User: The target is cold shock-like protein CspA from Burkholderiales.

Target sequence: MGIGIVKWFNDAKGFGFIEPEEGGEDVFAHFSAIQMDGFRTLKQGSKVTFDLVQGPKGKLAQNIQLLEPRPPRAERSPRPPSASEPGTAAYAE

Starting minibinder: MSEEEKEMMLEMADIAEEFSRRYVRRAKREGRRLSERELEDLAEEILREVERELERRRALSPRQRRIMRRVSNAIYMYIYFLLLEYLNQ

A model of the two together, with the target as the first chain:
């Protein structure tokens, strides 16, 4: 069982790579391994869980599932800046 | 992964699709099912054809050839999934 960030995924070809959170070599991700309804794709930067499998030429991801990486809906705006620090906006819950 | 590695990988994937389709059409005309070993051997053969075609198109430098070798394992896995999709259907 692994956790990683989608490094790159091409919709037209249906494959890409996941960068494991624990480090090591990137893991090949094929669209057929993605667990979701509708069109199976991954967005660059999405956090995912997956089963790591050793394939004949490298590591493969199976049972790929999205973890929710985005902030809650109520946090679409940056927090109000103070009058003296307009450039230090932080997105926090 | 560098933009150069990504660009080379995508070009190799395009070539792989073309070559894989040719083999799939031939296999379907013959009505043949391939064993897992045969699929692996075919994927390796197609990968070598993809590498030859890329070298023909680009006249690769030694550095670019090292990049090709680094991405070739990914292209093999892509070819293998293409063959599974096309022949197991």
């Amino acid at each position: 069982m692994g956790i990683g960030i989608v490094k790159w995924f091409n919709d037209a070809k249906g494959f890409g790579f996941i960068e494991p959170e624990e480090g090591g070599e990137d893991v090949f991700a094929h669209f057929s391994a993605i667990q979701m309804d509708g069109f199976r794709t991954l967005k660059q930067g999405s956090k995912v869980t997956f089963d790591l499998v050793q394939g004949p030429k490298g590591k493969l991801a199976q049972n790929i599932q999205l973890l929710e990486p985005r902030p809650p809906r109520a946090e679409r705006s940056p927090r109000p800046p103070s009058a003296s620090e307009p450039g230090t906006a932080a997105y926090a819950e | 992964m560098s933009e150069e590695e990504k660009e080379m990988m995508l070009e190799m994937a395009d070539i792989a699709e073309e070559f894989s389709r040719r083999y799939v059409r031939r296999a379907k005309r013959e009505g043949r099912r391939l064993s897992e070993r045969e699929l692996e051997d075919l994927a390796e053969e197609i990968l070598r054809e993809v590498e030859r075609e890329l070298e023909r198109r680009r006249a690769l430098s030694p550095r670019q050839r090292r990049i090709m070798r680094r991405v070739s394992n990914a292209i093999y896995m892509y070819i293998y999934f293409l063959l599974l999709e096309y022949l197991n259907q």

Reply: Every structure and binding outcome here comes from computation rather than experiment.

User: What does L10R, in the binder's first helix, do?

Reply: This mutant is predicted to bind more weakly. L10 rests against target W8 and N10, whereas arginine only grazes N10. Leucine probably suits the nonpolar tryptophan ring better.

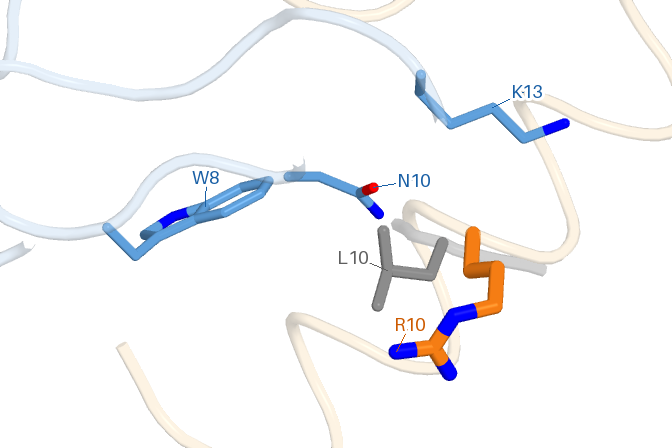
L10R, with the old side chain in gray, the new one in orange, and target W8, N10 and K13 in blue. These views use one predicted model apiece and draw its polar contacts as dashes; the text counts only contacts that most of the models share.

User: What about F81I in the third helix?

Reply: It ranks worse. Both side chains meet target F28 and H30, so the contacts alone don't explain the drop. A flat ring may fit those aromatic neighbors better than branched isoleucine.

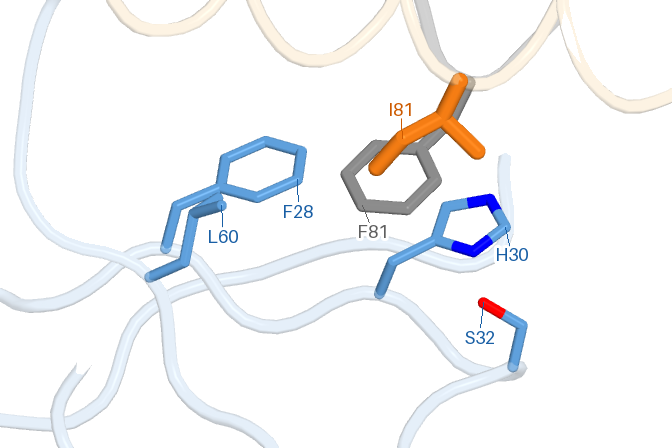
F81I beside target F28, H30, S32 and L60.

User: And K6R in the first helix with E44V in the second?

Reply: Predicted affinity is about the same, so the parent sequence stays. Arginine lies against target W8 just as lysine does. Valine gives up the salt bridge to target K57, suggesting that this bridge is dispensable, unless the two swaps offset each other.

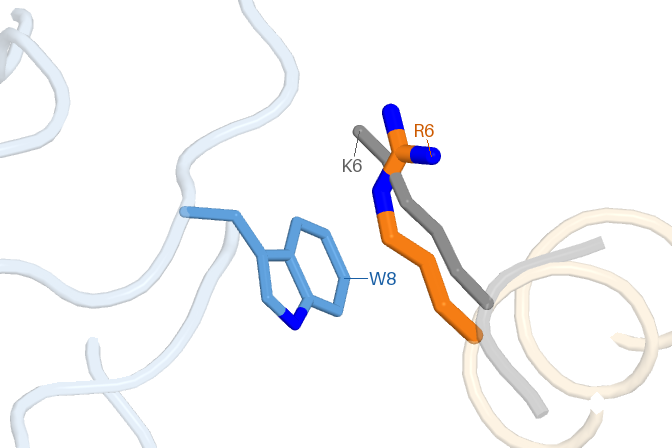
K6R beside target W8.

User: How does A74E in the third helix fare?

Reply: The swap is expected to reduce affinity. A74 sits against target F17 and F28. Glutamate keeps only F17 and brings its negative charge near target D26, where repulsion is a likely cost.

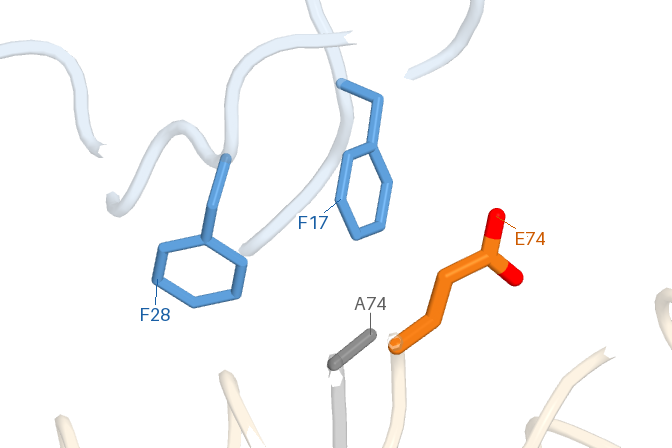
A74E with target F17 and F28.

User: What happens with M1V, at the binder's N-terminus?

Reply: Weaker binding is predicted. Methionine reaches target F17, while the shorter valine meets target W8 instead, and binder L10 loses its own contact with W8. Either loss could contribute.

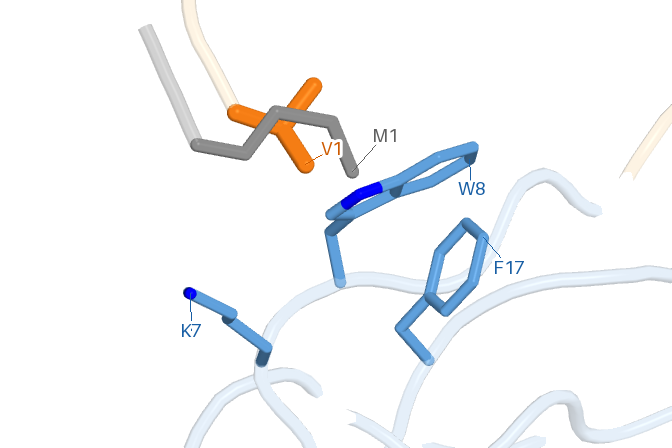
M1V with target K7, W8 and F17.

User: Suppose K6M is paired with Y78F in the third helix?

Reply: The pair ranks worse. M6 still touches target W8, and F78 keeps target K13 and F15 while adding F28. Elsewhere, binder M1 leaves target F17 and binder L10 leaves W8. Those shifts or the missing tyrosine hydroxyl may matter, but neither swap can be singled out.

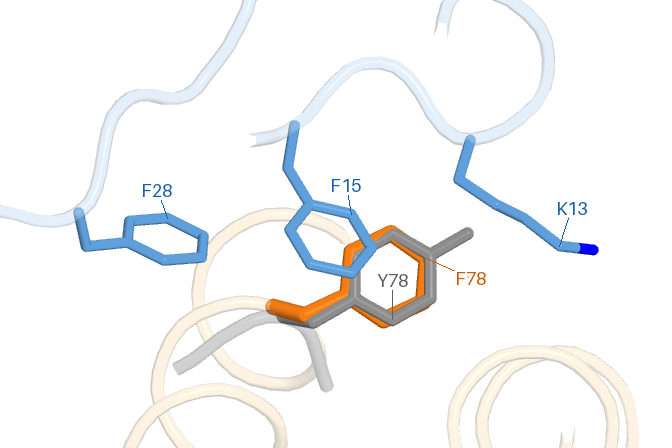
Y78F with target K13, F15 and F28.

User: What does A13I do in the first helix?

Reply: This mutant is predicted to bind far more weakly. Isoleucine touches target K13 and F15, as alanine does, while binder L10 loses target W8. Plausibly the space fits only a small side chain, and a branched one pushes the helix out of place.

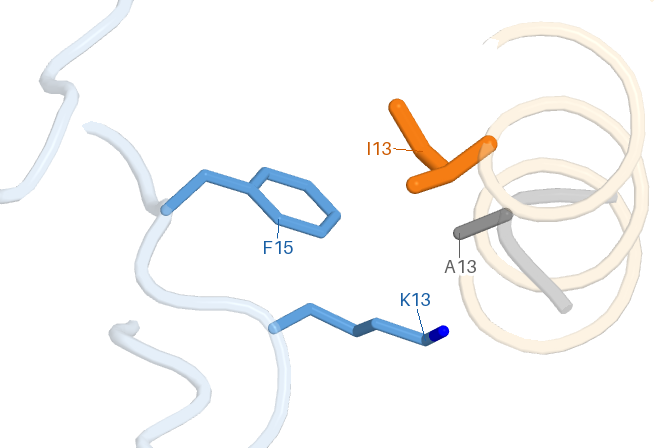
A13I beside target K13 and F15.

User: How about E44A with E85L, near the end of the third helix?

Reply: Together they are expected to reduce affinity. Alanine removes the salt bridge to target K57. Leucine keeps glutamate's contact with target F31, and binder F81 gains target L60, but the added nonpolar contact apparently doesn't compensate for the other changes.

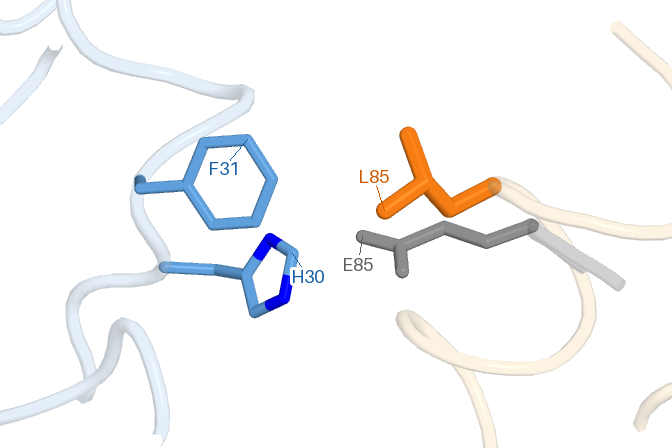
E85L with target H30 and F31.

User: And M1I with E85Y?

Reply: That mutant ranks worse than the parent sequence. Position 1 loses target F17 and only brushes target K7. Y85 touches target S32 as well as F31, and binder F81 gains target L60. The N-terminal loss echoes M1V, though either swap could be responsible.

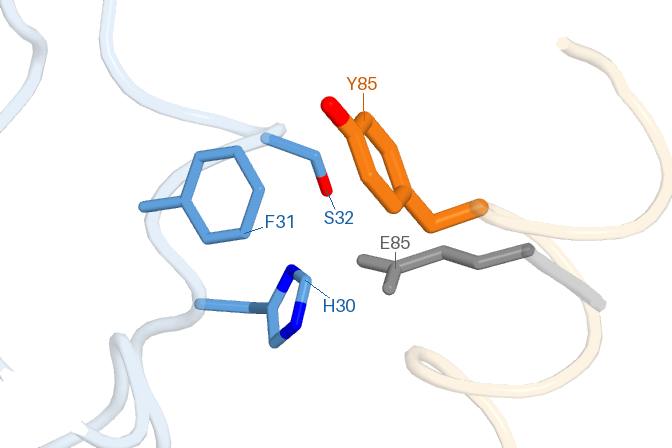
E85Y with target H30, F31 and S32.

User: What does E85L do alone?

Reply: It is predicted to bind more weakly. Here leucine loses target F31 and finds no lasting partner. Binder M1 also leaves target F17, although binder M77 gains target P56. Sitting near a phenylalanine does not seem enough to make position 85 favor a hydrophobic residue.

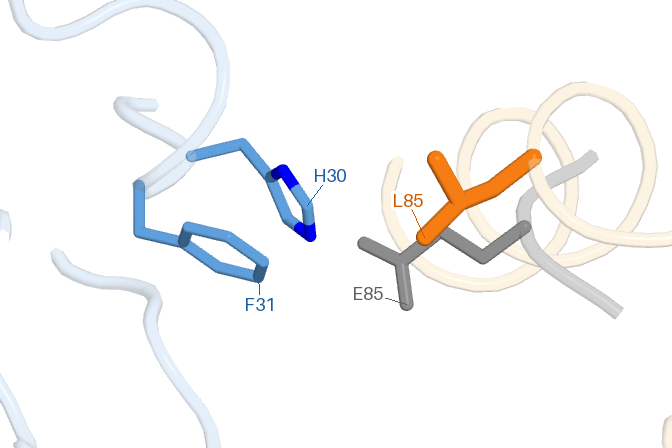
E85L beside target H30 and F31.

User: What about L10K with M77Q in the third helix?

Reply: Reduced affinity is expected. K10 gives up target W8 and N10 and merely skims target K13, resembling L10R. Q77 keeps methionine's partners, target F28 and L60, but offers these nonpolar groups a polar amide. Both swaps could carry a cost.

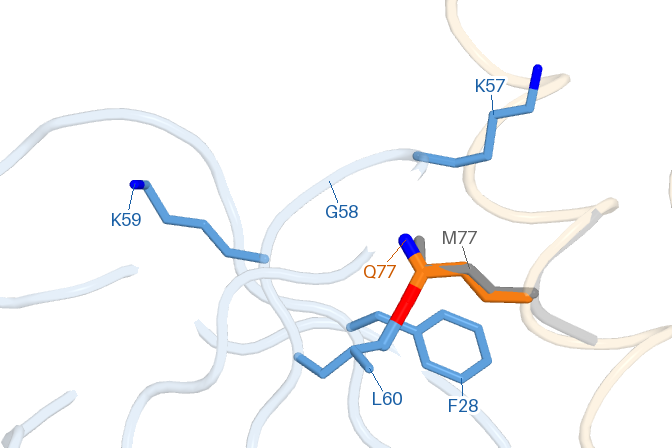
M77Q with target F28, K57, G58, K59 and L60.

User: How do N73S and Y78L, both in the third helix, fare?

Reply: They rank worse, so the parent sequence is still the starting design. Serine loses asparagine's contact with target K57, including a hydrogen bond to its backbone. L78 keeps target F15 but trades K13 for F28. Binder E17 loses its salt bridge to K13, and binder L10 leaves target W8. New contacts from binder M77, Y80 and E85 to target K57, P56 and S32, respectively, apparently fall short of replacing these.

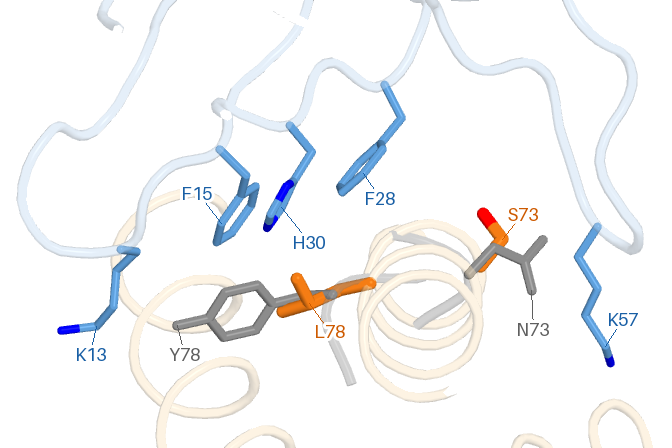
Y78L and N73S with target K13, F15, F28, H30 and K57.

User: What happens with A74K and M77Y?

Reply: This mutant is predicted to bind more tightly and becomes the parent sequence, carrying both swaps forward. K74 keeps target F17, loses F28 and forms a salt bridge with target D26, the charge that glutamate seems to repel. Y77 retains target F28 and L60, adds K57 and G58, and hydrogen-bonds to the backbone of both, while binder N73 loses its bond to K57. Charge pairing and the ring's wider reach may both help, but this comparison cannot separate them.

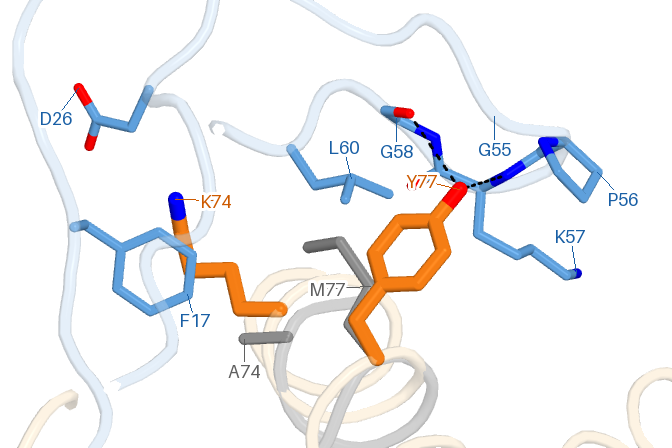
M77Y and A74K, with the old binder laid onto the new pose, near target F17, D26, G55, P56, K57, G58 and L60.

User: From there, what about Y77S with E36Q in the second helix?

Reply: Predicted binding is essentially unchanged, and neither swap is kept. Position 36 has no stable target contact either way. Serine retains only target F28, losing tyrosine's hydrogen bonds and other contacts. Binder E40 and Y76 now meet target P56, which might compensate, but the contacts don't fully explain this tolerance.

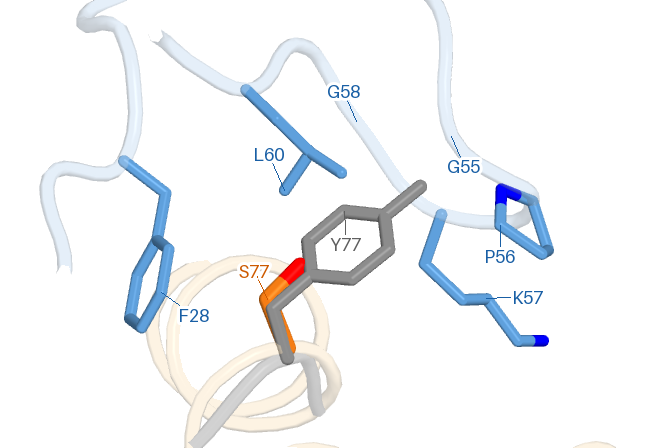
Y77S with target F28, G55, P56, K57, G58 and L60.

User: And Y77M, which restores methionine?

Reply: The reversal ranks worse. Methionine touches target F28, G58 and L60 but loses K57 and both backbone hydrogen bonds. The bridge from binder K74 to target D26 also disappears. With K74 present, tyrosine is therefore favored over methionine, perhaps partly because it holds the helix in a different position.

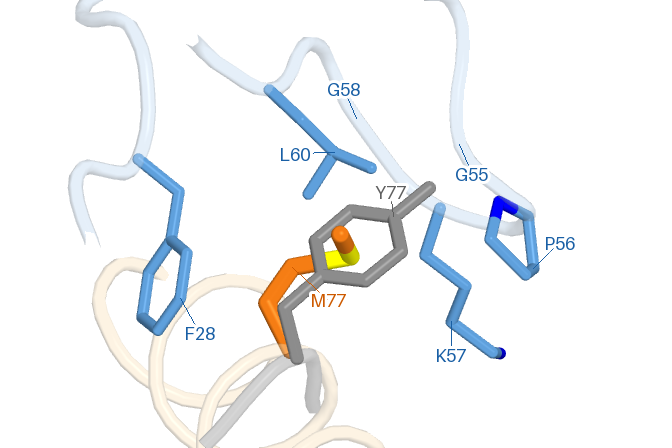
Y77M with target F28, G55, P56, K57, G58 and L60.

User: What does Y77W do?

Reply: It is expected to enhance affinity, and it joins the parent sequence. Tryptophan keeps target F28, L60 and the hydrogen bond to the G58 backbone, giving up K57 and reaching G55. Binder E44 now leans on target K57 and binder F81 on L60, while binder M9 loses target F15. The larger ring probably covers this patch better while still supplying a hydrogen-bond donor.

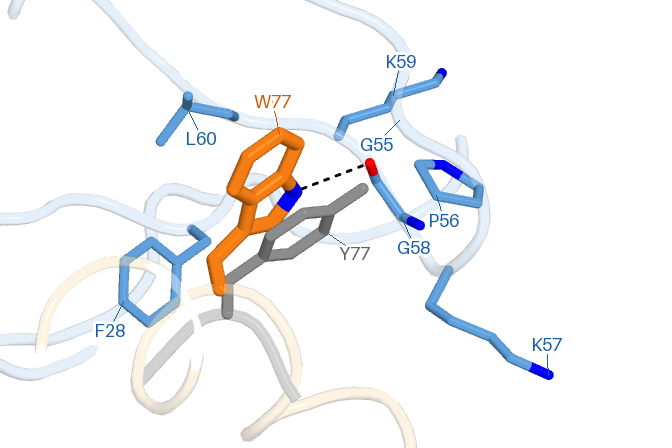
Y77W with target F28, G55, P56, K57, G58, K59 and L60.

User: Which design is best overall?

Reply: The one carrying A74K and M77W relative to the start, which is predicted to bind far more tightly than the starting design.

Final sequence: MSEEEKEMMLEMADIAEEFSRRYVRRAKREGRRLSERELEDLAEEILREVERELERRRALSPRQRRIMRRVSNKIYWYIYFLLLEYLNQ

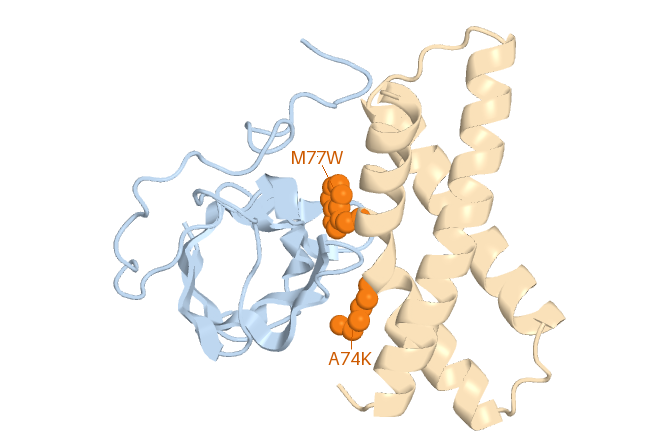
The final complex, with the target in pale blue, the binder in pale orange, and the changed side chains K74 and W77 as orange spheres.

User: So what does this target want from a binder?

Reply: The predictions favor covering the target's aromatic residues W8, F15, F17 and F28 with the binder's first and third helices. In the final design, binder M1, K6 and M9 gather on target W8, while binder D14 and E17 pair with target K13. Methionine at binder position 1, leucine at 10 and especially small alanine at 13 are preferred over the alternatives tried.

On the third helix, the predictions favor tryptophan at 77, which lies against target F28 and L60 and bonds to the G58 backbone. Size alone is not the rule, since a serine mutant matches tyrosine. Aromatic F81 is worth keeping, as is probably Y78, though it changes only in paired swaps. Lysine at 74 appears to suit the area near target D26, but its separate benefit is unproven and its salt bridge is absent from the final model.

The swaps to avoid, by these predictions, are branched bulk at binder position 13, negative charge at 74, positive charge at 10, branched aliphatic residues at 1 or 81, and leucine in place of E85.